# Minibinder variants against a DUF4160 domain-containing protein

The target is a DUF4160 domain-containing protein from Oscillatoriophycideae.

Target sequence: MPTVLREQGYRIVIYPNDHQPAHVHVLKAGGEIKVDISKLDEIQVIEVVKMKNKEALTALNLVIKNQKLLLSKWEEIHG

Starting binder: QTEDEITAQAFDSLYNYLYRQFKRLKEAIANSKDPGEREEYEKEYKEIYKILKEFLKYYKHFAEQNEARNKEDEDKKRKEKKEKQ

Co-folded model of the target and the binder:
């Protein structure tokens, strides 16, 4: 199952077939935000699809809070 | 990282993305030859402009830092593209 974290109705997903740089997909109610997590303490939004700005900010907060864990999961899957 | 630092980082990241879309739309309007397509781009441009104004009003320091970084990254990308041609 590609979901690595569930929080507040958000799902953070790492797909086995995705390529560098290290990134995650955050899903909420049909919306999605793709976030580059490859640089510690410096995330970058790659793409936002069908997600309101408030939802995107919440998703980004979740990614930042968990960046070290998410990087560890990325390495487990792709390393 | 404190909750304030996390919130600032989230804001900076989203602002940077929106600013890139704003710049792309401005360029698309200038280059569009189809009046109907240009009208749709102008509509999206006005919406993003309003969002960016709200961000600048309340988060000026973060927005200024992100704008400087975005311009530097755009300049690097342009330079790299020219070198490959």
């Amino acid at each position: 199952m590609p979901t690595v974290l569930r929080e507040q109705g958000y799902r953070i997903v790492i797909y086995p077939n995705d390529h560098q740089p290290a990134h995650v997909h955050v899903l909420k109610a049909g919306g999605e935000i793709k976030v580059d997590i490859s640089k510690l303490d410096e995330i970058q939004v790659i793409e936002v699809v069908k997600m309101k700005n408030k939802e995107a900010l919440t998703a980004l907060n979740l990614v930042i809070k968990n960046q070290k864990l998410l990087l560890s999961k990325w390495e487990e899957i792709h390393g | 990282q404190t909750e304030d630092e996390i919130t600032a980082q989230a804001f900076d990241s989203l602002y940077n993305y929106l600013y890139r879309q704003f710049k792309r739309l401005k360029e698309a309007i200038a280059n569009s030859k189809d009046p109907g397509e240009r009208e749709e781009y102008e509509k999206e441009y006005k919406e993003i402009y309003k969002i960016l104004k709200e961000f600048l009003k309340y988060y000026k320091h973060f927005a200024e830092q992100n704008e400087a970084r975005n311009k530097e990254d755009e300049d690097k990308k342009r330079k790299e593209k020219k070198e490959k041609q």

All structures and binding changes here are computational predictions, not experimental observations.

## Variant 1: L18Y

Predicted outcome for L18Y: a gain of affinity. In the binder's first helix, Leu18 only grazes target Asn53. The longer tyrosine also brushes target Val48 and Met51, and binder Leu14 picks up target Leu60. The ring may cover more of this patch, though its contacts are light. L18Y is carried forward.

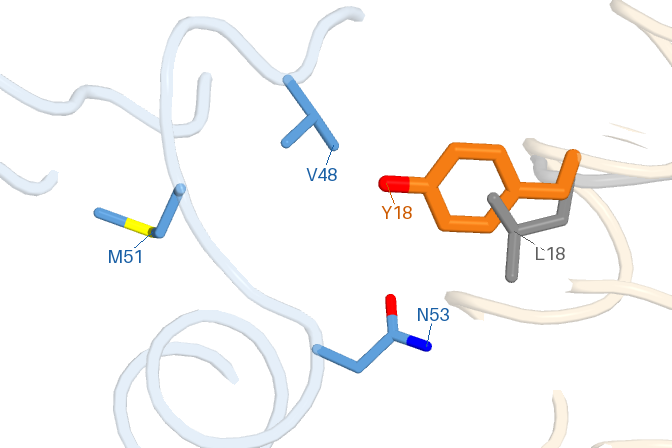
L18Y near target Val48, Met51 and Asn53, with the old side chain gray, the new one orange and target residues blue. Only one of the repeated predictions is pictured each time, with dashes for its possible hydrogen bonds; some don't hold up in repeat predictions, and the text doesn't count them.

## Variant 2: A10T

With A10T on the binder, predicted binding falls below the best design so far. First-helix Ala10 rests against target Leu60. Threonine adds target Leu57, but binder Ile6 loses target Asn61. A branched side chain may fit awkwardly where the two helices meet. Ala10 stays.

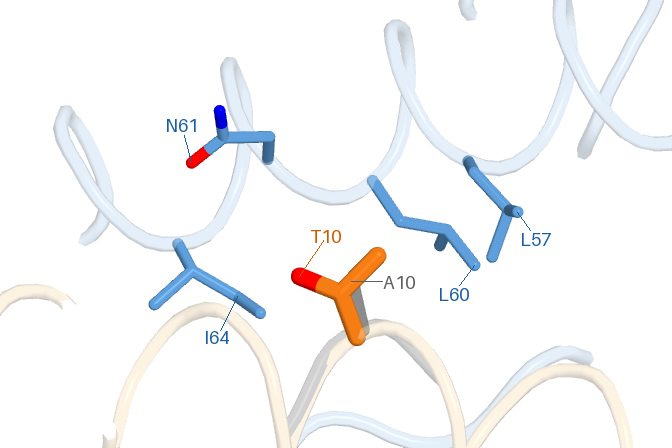
A10T with target Leu57, Leu60, Asn61 and Ile64.

## Variant 3: Q1F/L14V

The Q1F/L14V variant is predicted to bind far less strongly than the best design so far. At the binder's N-terminus, phenylalanine leans on target Asp41, which glutamine only skimmed. Val14 retains leucine's target partners, Ala56, Leu57 and Leu60. Binder Ser13 trades target Ile43 for Leu60, and binder Phe55 gains target Leu57. Shorter valine may fill the hydrophobic patch poorly, but neither mutation is isolated. Both are dropped.

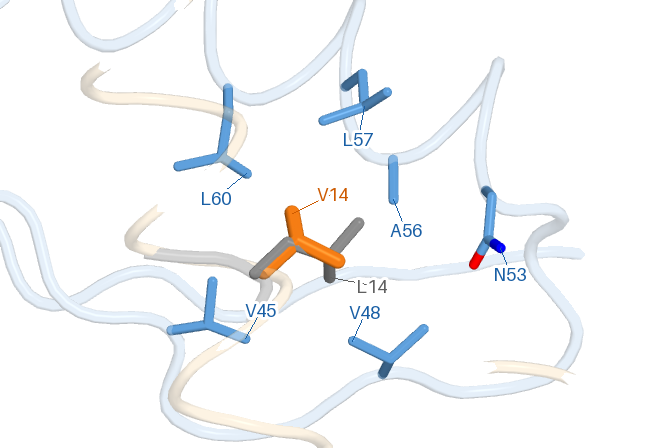
L14V among target residues including Ala56, Leu57 and Leu60.

## Variant 4: Q1H/Y17V

For Q1H/Y17V, the predicted binding outlook is strongly negative. His1 makes no lasting target contact. Binder Tyr17 lies along the target strand from Val45 to Val48, hydrogen-bonding to the Val48 backbone, whereas valine reaches only Val45. Binder Gln9 also loses its hold on target Asp41 and Ile64. Removing the ring is the likelier cause, though untested alone. Neither mutation is kept.

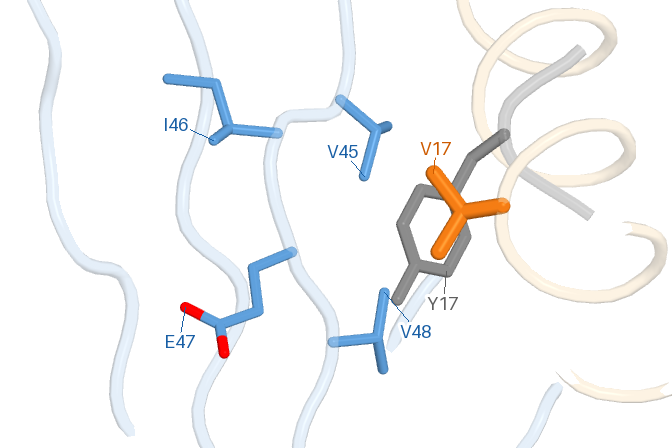
Y17V beside target Val45, Ile46, Glu47 and Val48.

## Variant 5: I6M/L14T

I6M/L14T, placed in the best design so far, shifts predicted binding sharply for the worse. Binder Ile6 normally sits against target Asn61, Ile64 and Lys65, but this variant cannot be placed reliably, so its contacts are unknown. Small, polar threonine plausibly suits the hydrophobic patch under binder Leu14 poorly, although Met6 may contribute. The pair is discarded.

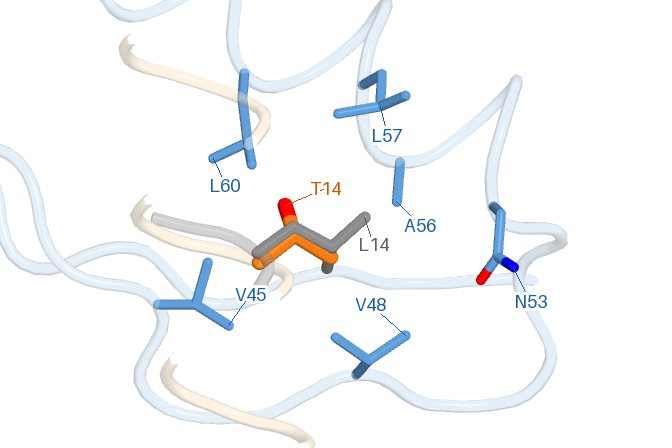
L14T with target residues including Ala56, Leu57 and Leu60.

## Variant 6: T7V/Q9M

In the model, T7V/Q9M behaves as a binder equivalent to the best design so far. Binder Val7, like threonine, just brushes target Asn61. Binder Met9 gives up glutamine's hydrogen bond to the target Asp41 backbone and lies against Asp41, Glu42 and Ile64. Added packing may offset the lost bond. Neither is adopted.

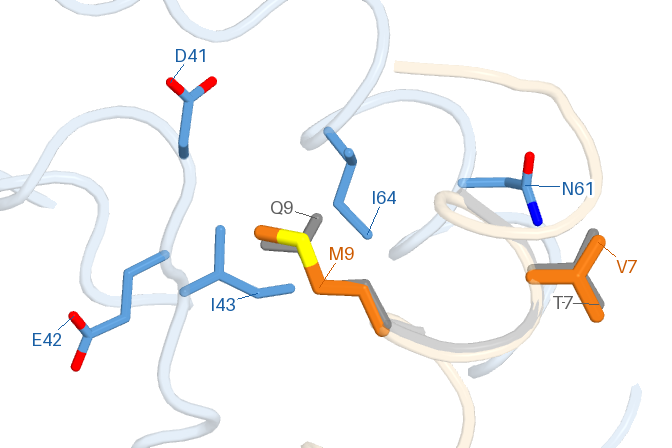
T7V/Q9M near target Asp41, Glu42, Asn61 and Ile64.

## Variant 7: L14R/Y17N

Predicted outcome for L14R/Y17N: a large loss of affinity. No dependable bound arrangement emerges. Binder position 14 now brings a charge to the target's hydrophobic helix face, and position 17 loses the ring that covered the strand. Either could be responsible, and both are dropped.

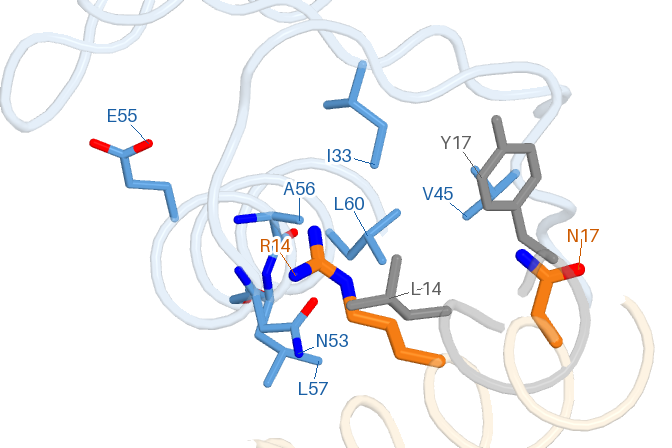
L14R/Y17N laid onto the earlier design's pose, with target residues including Val45, Ala56, Leu57 and Leu60.

## Variant 8: I6A/Y17R

With I6A/Y17R, modelled binding drops steeply, and the binder's placement is uncertain. Ala6 would offer the target helix less surface than isoleucine, while flexible, charged Arg17 is probably a poor substitute for a flat ring on the target strand. Their effects cannot be separated, and neither is retained.

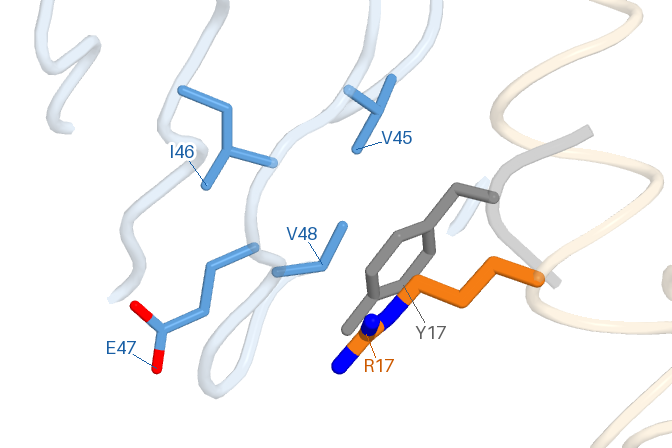
Y17R with target Val45, Ile46, Glu47 and Val48.

## Variant 9: A10S

The A10S variant is expected to bind about as strongly as the best design so far. Serine exchanges alanine's contact with target Leu60 for hydrogen bonds to target Asn61, including its backbone. Set beside threonine, this suggests that the site accepts a hydroxyl more readily than an extra branch. Ala10 stays.

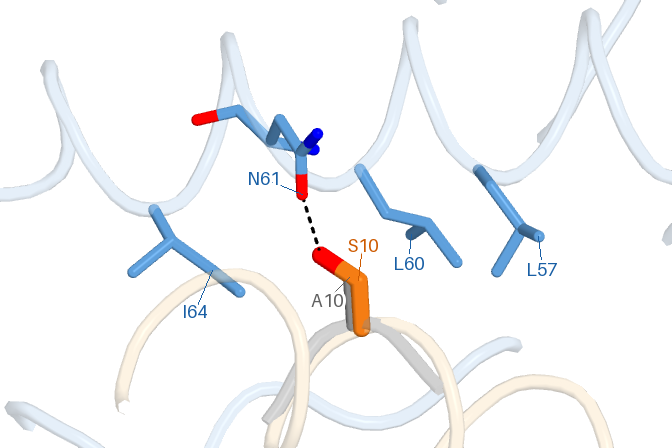
A10S with target Leu57, Leu60, Asn61 and Ile64.

## Variant 10: Q9M/S13I

The computed binding outlook for Q9M/S13I is neutral. Binder Met9 keeps only target Ile64. Binder Ser13 hydrogen-bonds to the target Ile43 backbone; isoleucine cannot, but touches Ile43, Gln44, Leu60 and Ile64. Binder Tyr17 loses target Ile46. Wider hydrophobic contact may roughly balance the lost bonds. Neither mutation is kept.

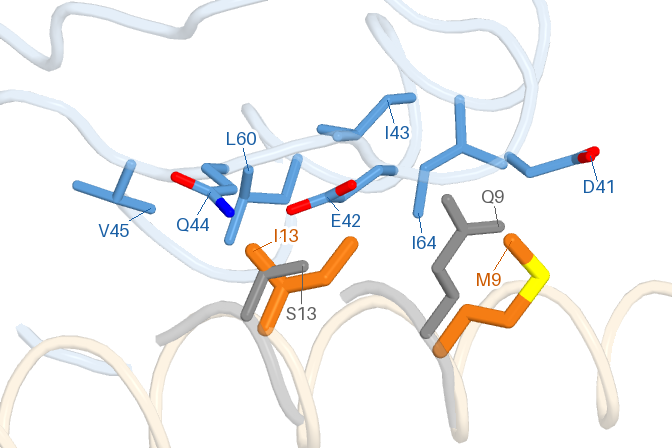
Q9M/S13I near target Asp41, Ile43, Gln44, Leu60 and Ile64.

## Variant 11: I6R

I6R leaves predicted binding about where it was. Arginine retains isoleucine's contacts with target Asn61, Ile64 and Lys65 and adds a hydrogen bond to Asn61. Its long aliphatic stem can apparently stand in for isoleucine on this partly polar stretch of helix. Ile6 remains.

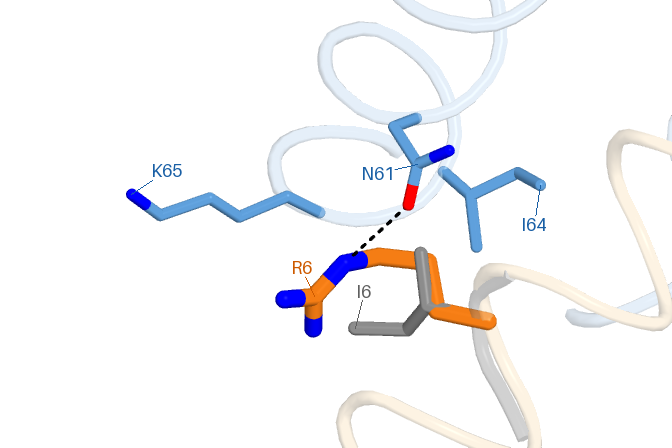
I6R against target Asn61, Ile64 and Lys65.

## Variant 12: A10I/Y17N

A10I/Y17N behaves in the model as a severely compromised binder, with no trustworthy placement. Isoleucine may crowd binder position 10, as threonine seemed to, and Asn17 is probably too short to span the target strand. Neither gets sole blame, and both are discarded.

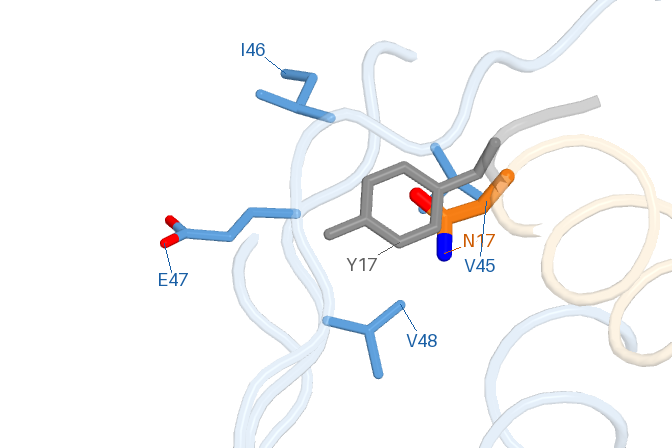
Y17N laid onto the earlier design's pose, with target Val45, Ile46, Glu47 and Val48.

## Variant 13: Y18K

Predicted outcome for Y18K: a loss of affinity. Lysine forms a hydrogen bond to target Asn53 but gives up tyrosine's light contacts with target Val48 and Met51, and binder Leu14 loses target Leu60. Since tyrosine also outperforms leucine, a broad ring seems to suit this spot. Tyr18 stays.

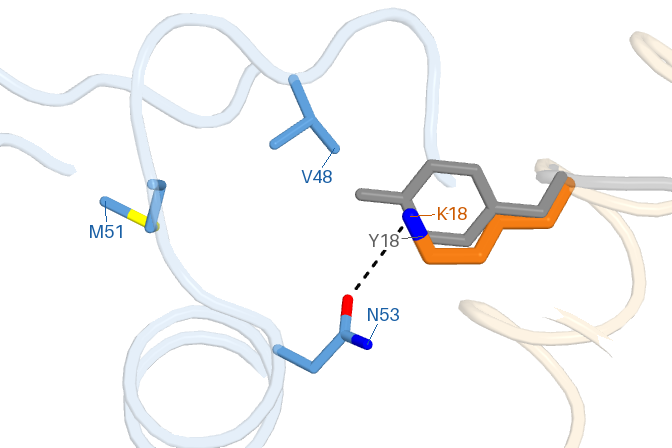
Y18K near target Val48, Met51 and Asn53.

## Variant 14: I51A/E83R

With I51A/E83R, predicted binding rises above the best design so far. Both sites lie in the binder's second helix. Ile51 only grazes target Asn53, whereas Ala51 hydrogen-bonds to it through its own backbone. Binder Tyr18 gains a hydrogen bond to Asn53 too, binder Glu54 settles against it, and binder Thr7 bonds to target Asn61, although binder Leu14 loses target Leu60.

The smaller side chain may let Asn53 approach more closely. Position 83 has no stable target contact with either residue, but a long-range charge effect cannot be excluded. Both mutations are carried forward alongside L18Y.

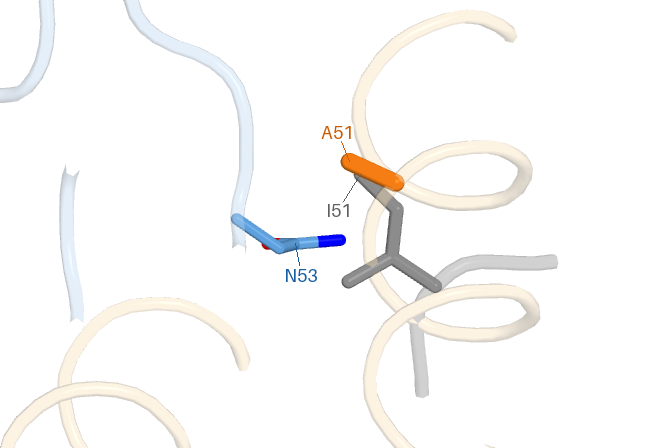
I51A beside target Asn53.

## Variant 15: Y17F

The Y17F variant is predicted to bind about as strongly as the best design so far. Phenylalanine still covers target Val45 through Val48 but lacks the hydrogen bond to the Val48 backbone. The ring therefore appears to matter more than the hydroxyl. Tyr17 is retained.

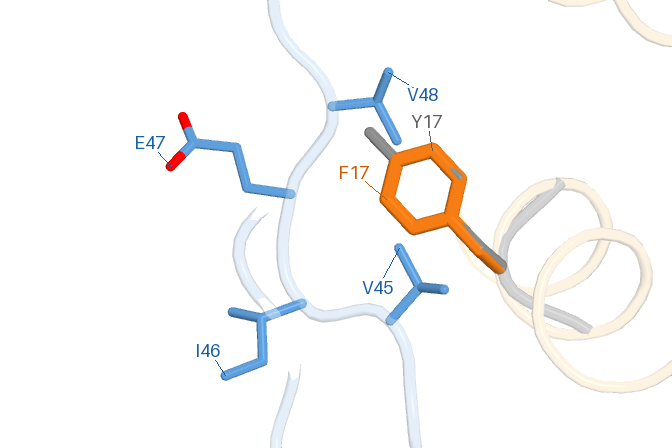
Y17F along target Val45, Ile46, Glu47 and Val48.

## Variant 16: K81A/K84N

For K81A/K84N, the predicted binding outlook is neutral. Both positions sit near the binder's C-terminus and make no persistent target contact before or after, which probably explains why removing two positive charges matters little. Neither is adopted.

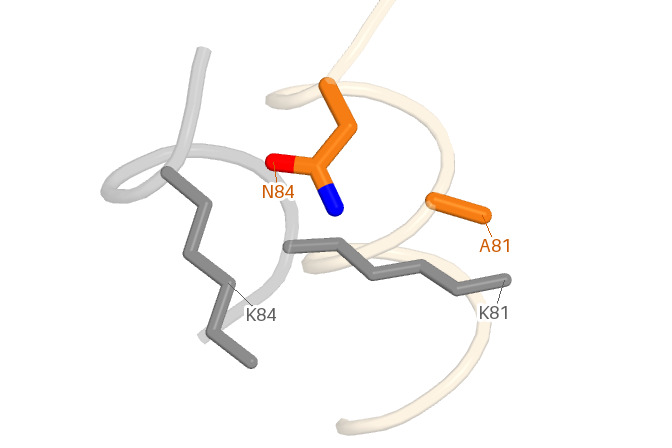
K81A/K84N with the old binder laid onto the new pose and no target residue close enough to draw.

## Variant 17: Y17F/F55L

Y17F/F55L leaves modelled binding essentially unchanged. Binder Phe17 again covers the target strand without the hydrogen bond. In the second helix, Leu55 keeps phenylalanine's contacts with target Asn53 and Leu57, while binder Leu14 gains Asn53. As Y17F alone is neutral, position 55 seems not to need a ring. The pair is not kept.

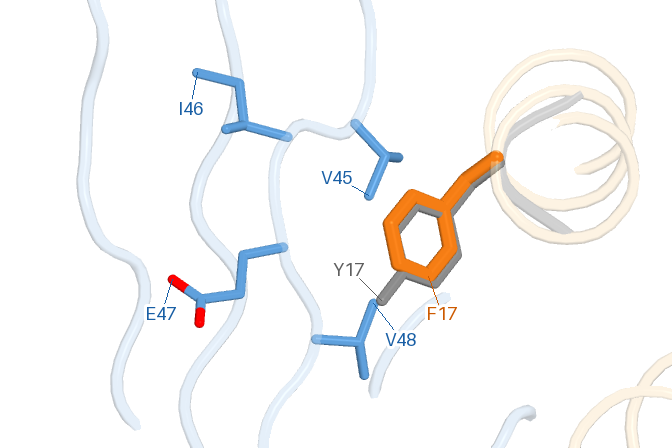
Y17F with target Val45, Ile46, Glu47 and Val48.

## Variant 18: Q9W

In the model, Q9W behaves as a weaker binder than the best design so far. Tryptophan spreads over target Asp41, Glu42, Ile43 and Ile64 but loses the hydrogen bond to the Asp41 backbone. Binder Glu54 loses contact with target Asn53, while binder Tyr18 presses closer to it. Both Met9 variants tolerate losing the Asp41 bond, so rigid bulk against the target loop is the likelier problem. Gln9 stays.

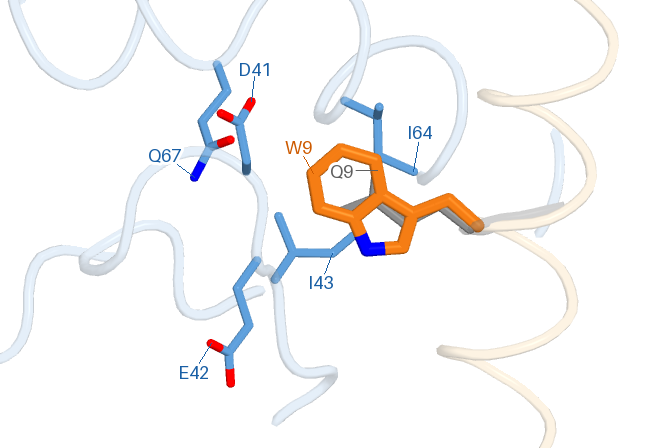
Q9W near target Asp41, Glu42, Ile43 and Ile64.

## Variant 19: T7I/A10S

Predicted outcome for T7I/A10S: no appreciable change in affinity. Binder Ile7 loses threonine's hydrogen bond to target Asn61, while binder Ser10 again trades target Leu60 for hydrogen bonds to Asn61. One polar partner may simply replace another. Neither mutation is kept.

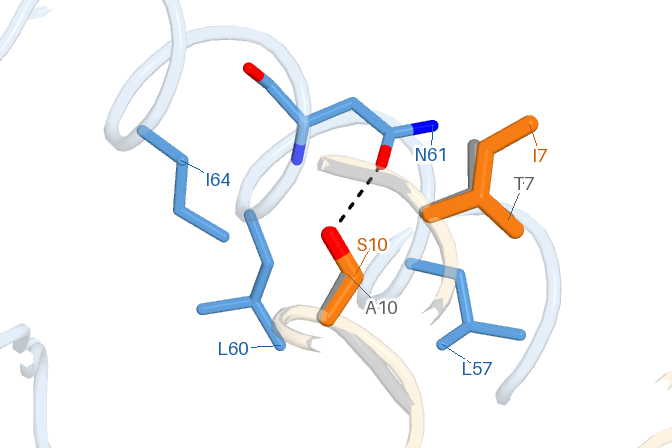
T7I/A10S with target Leu57, Leu60, Asn61 and Ile64.

## The final design

The best design overall is variant 14, carrying L18Y/I51A/E83R. It is predicted to bind better than the starting design, and its interface is modelled with confidence.

Final binder: QTEDEITAQAFDSLYNYYYRQFKRLKEAIANSKDPGEREEYEKEYKEIYKALKEFLKYYKHFAEQNEARNKEDEDKKRKEKKRKQ

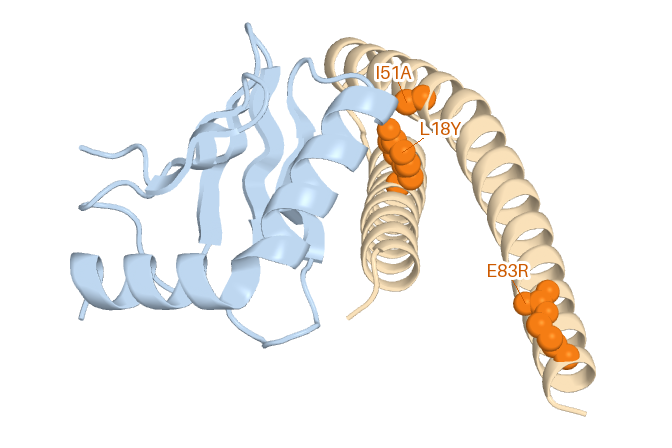
The final complex, with the target pale blue, the binder pale orange and side chains that differ from the start as orange spheres.

## What this target wants

The predictions favor a binder helix lying along the target's Gln44–Val48 strand and Asn53–Lys65 helix. Binder position 17 suits an aromatic ring, tyrosine or phenylalanine, across the strand, and position 14 suits leucine against target Leu57. Every variant that shortens either residue or makes it charged fares far worse, though always with a second mutation present.

Around target Asn53, the predictions favor tyrosine over leucine or lysine at binder position 18. Alanine at 51 is favored in combination with Arg83, and position 55 accepts phenylalanine or leucine.

Binder position 10 is best kept small and unbranched, as alanine or serine. Position 9 accepts glutamine or, in paired mutations, methionine, while positions 6, 7 and 13 tolerate both polar and hydrophobic residues. The predictions argue against tryptophan at 9 and threonine at 10: both touch more of the target, yet lower its computed affinity for the binder.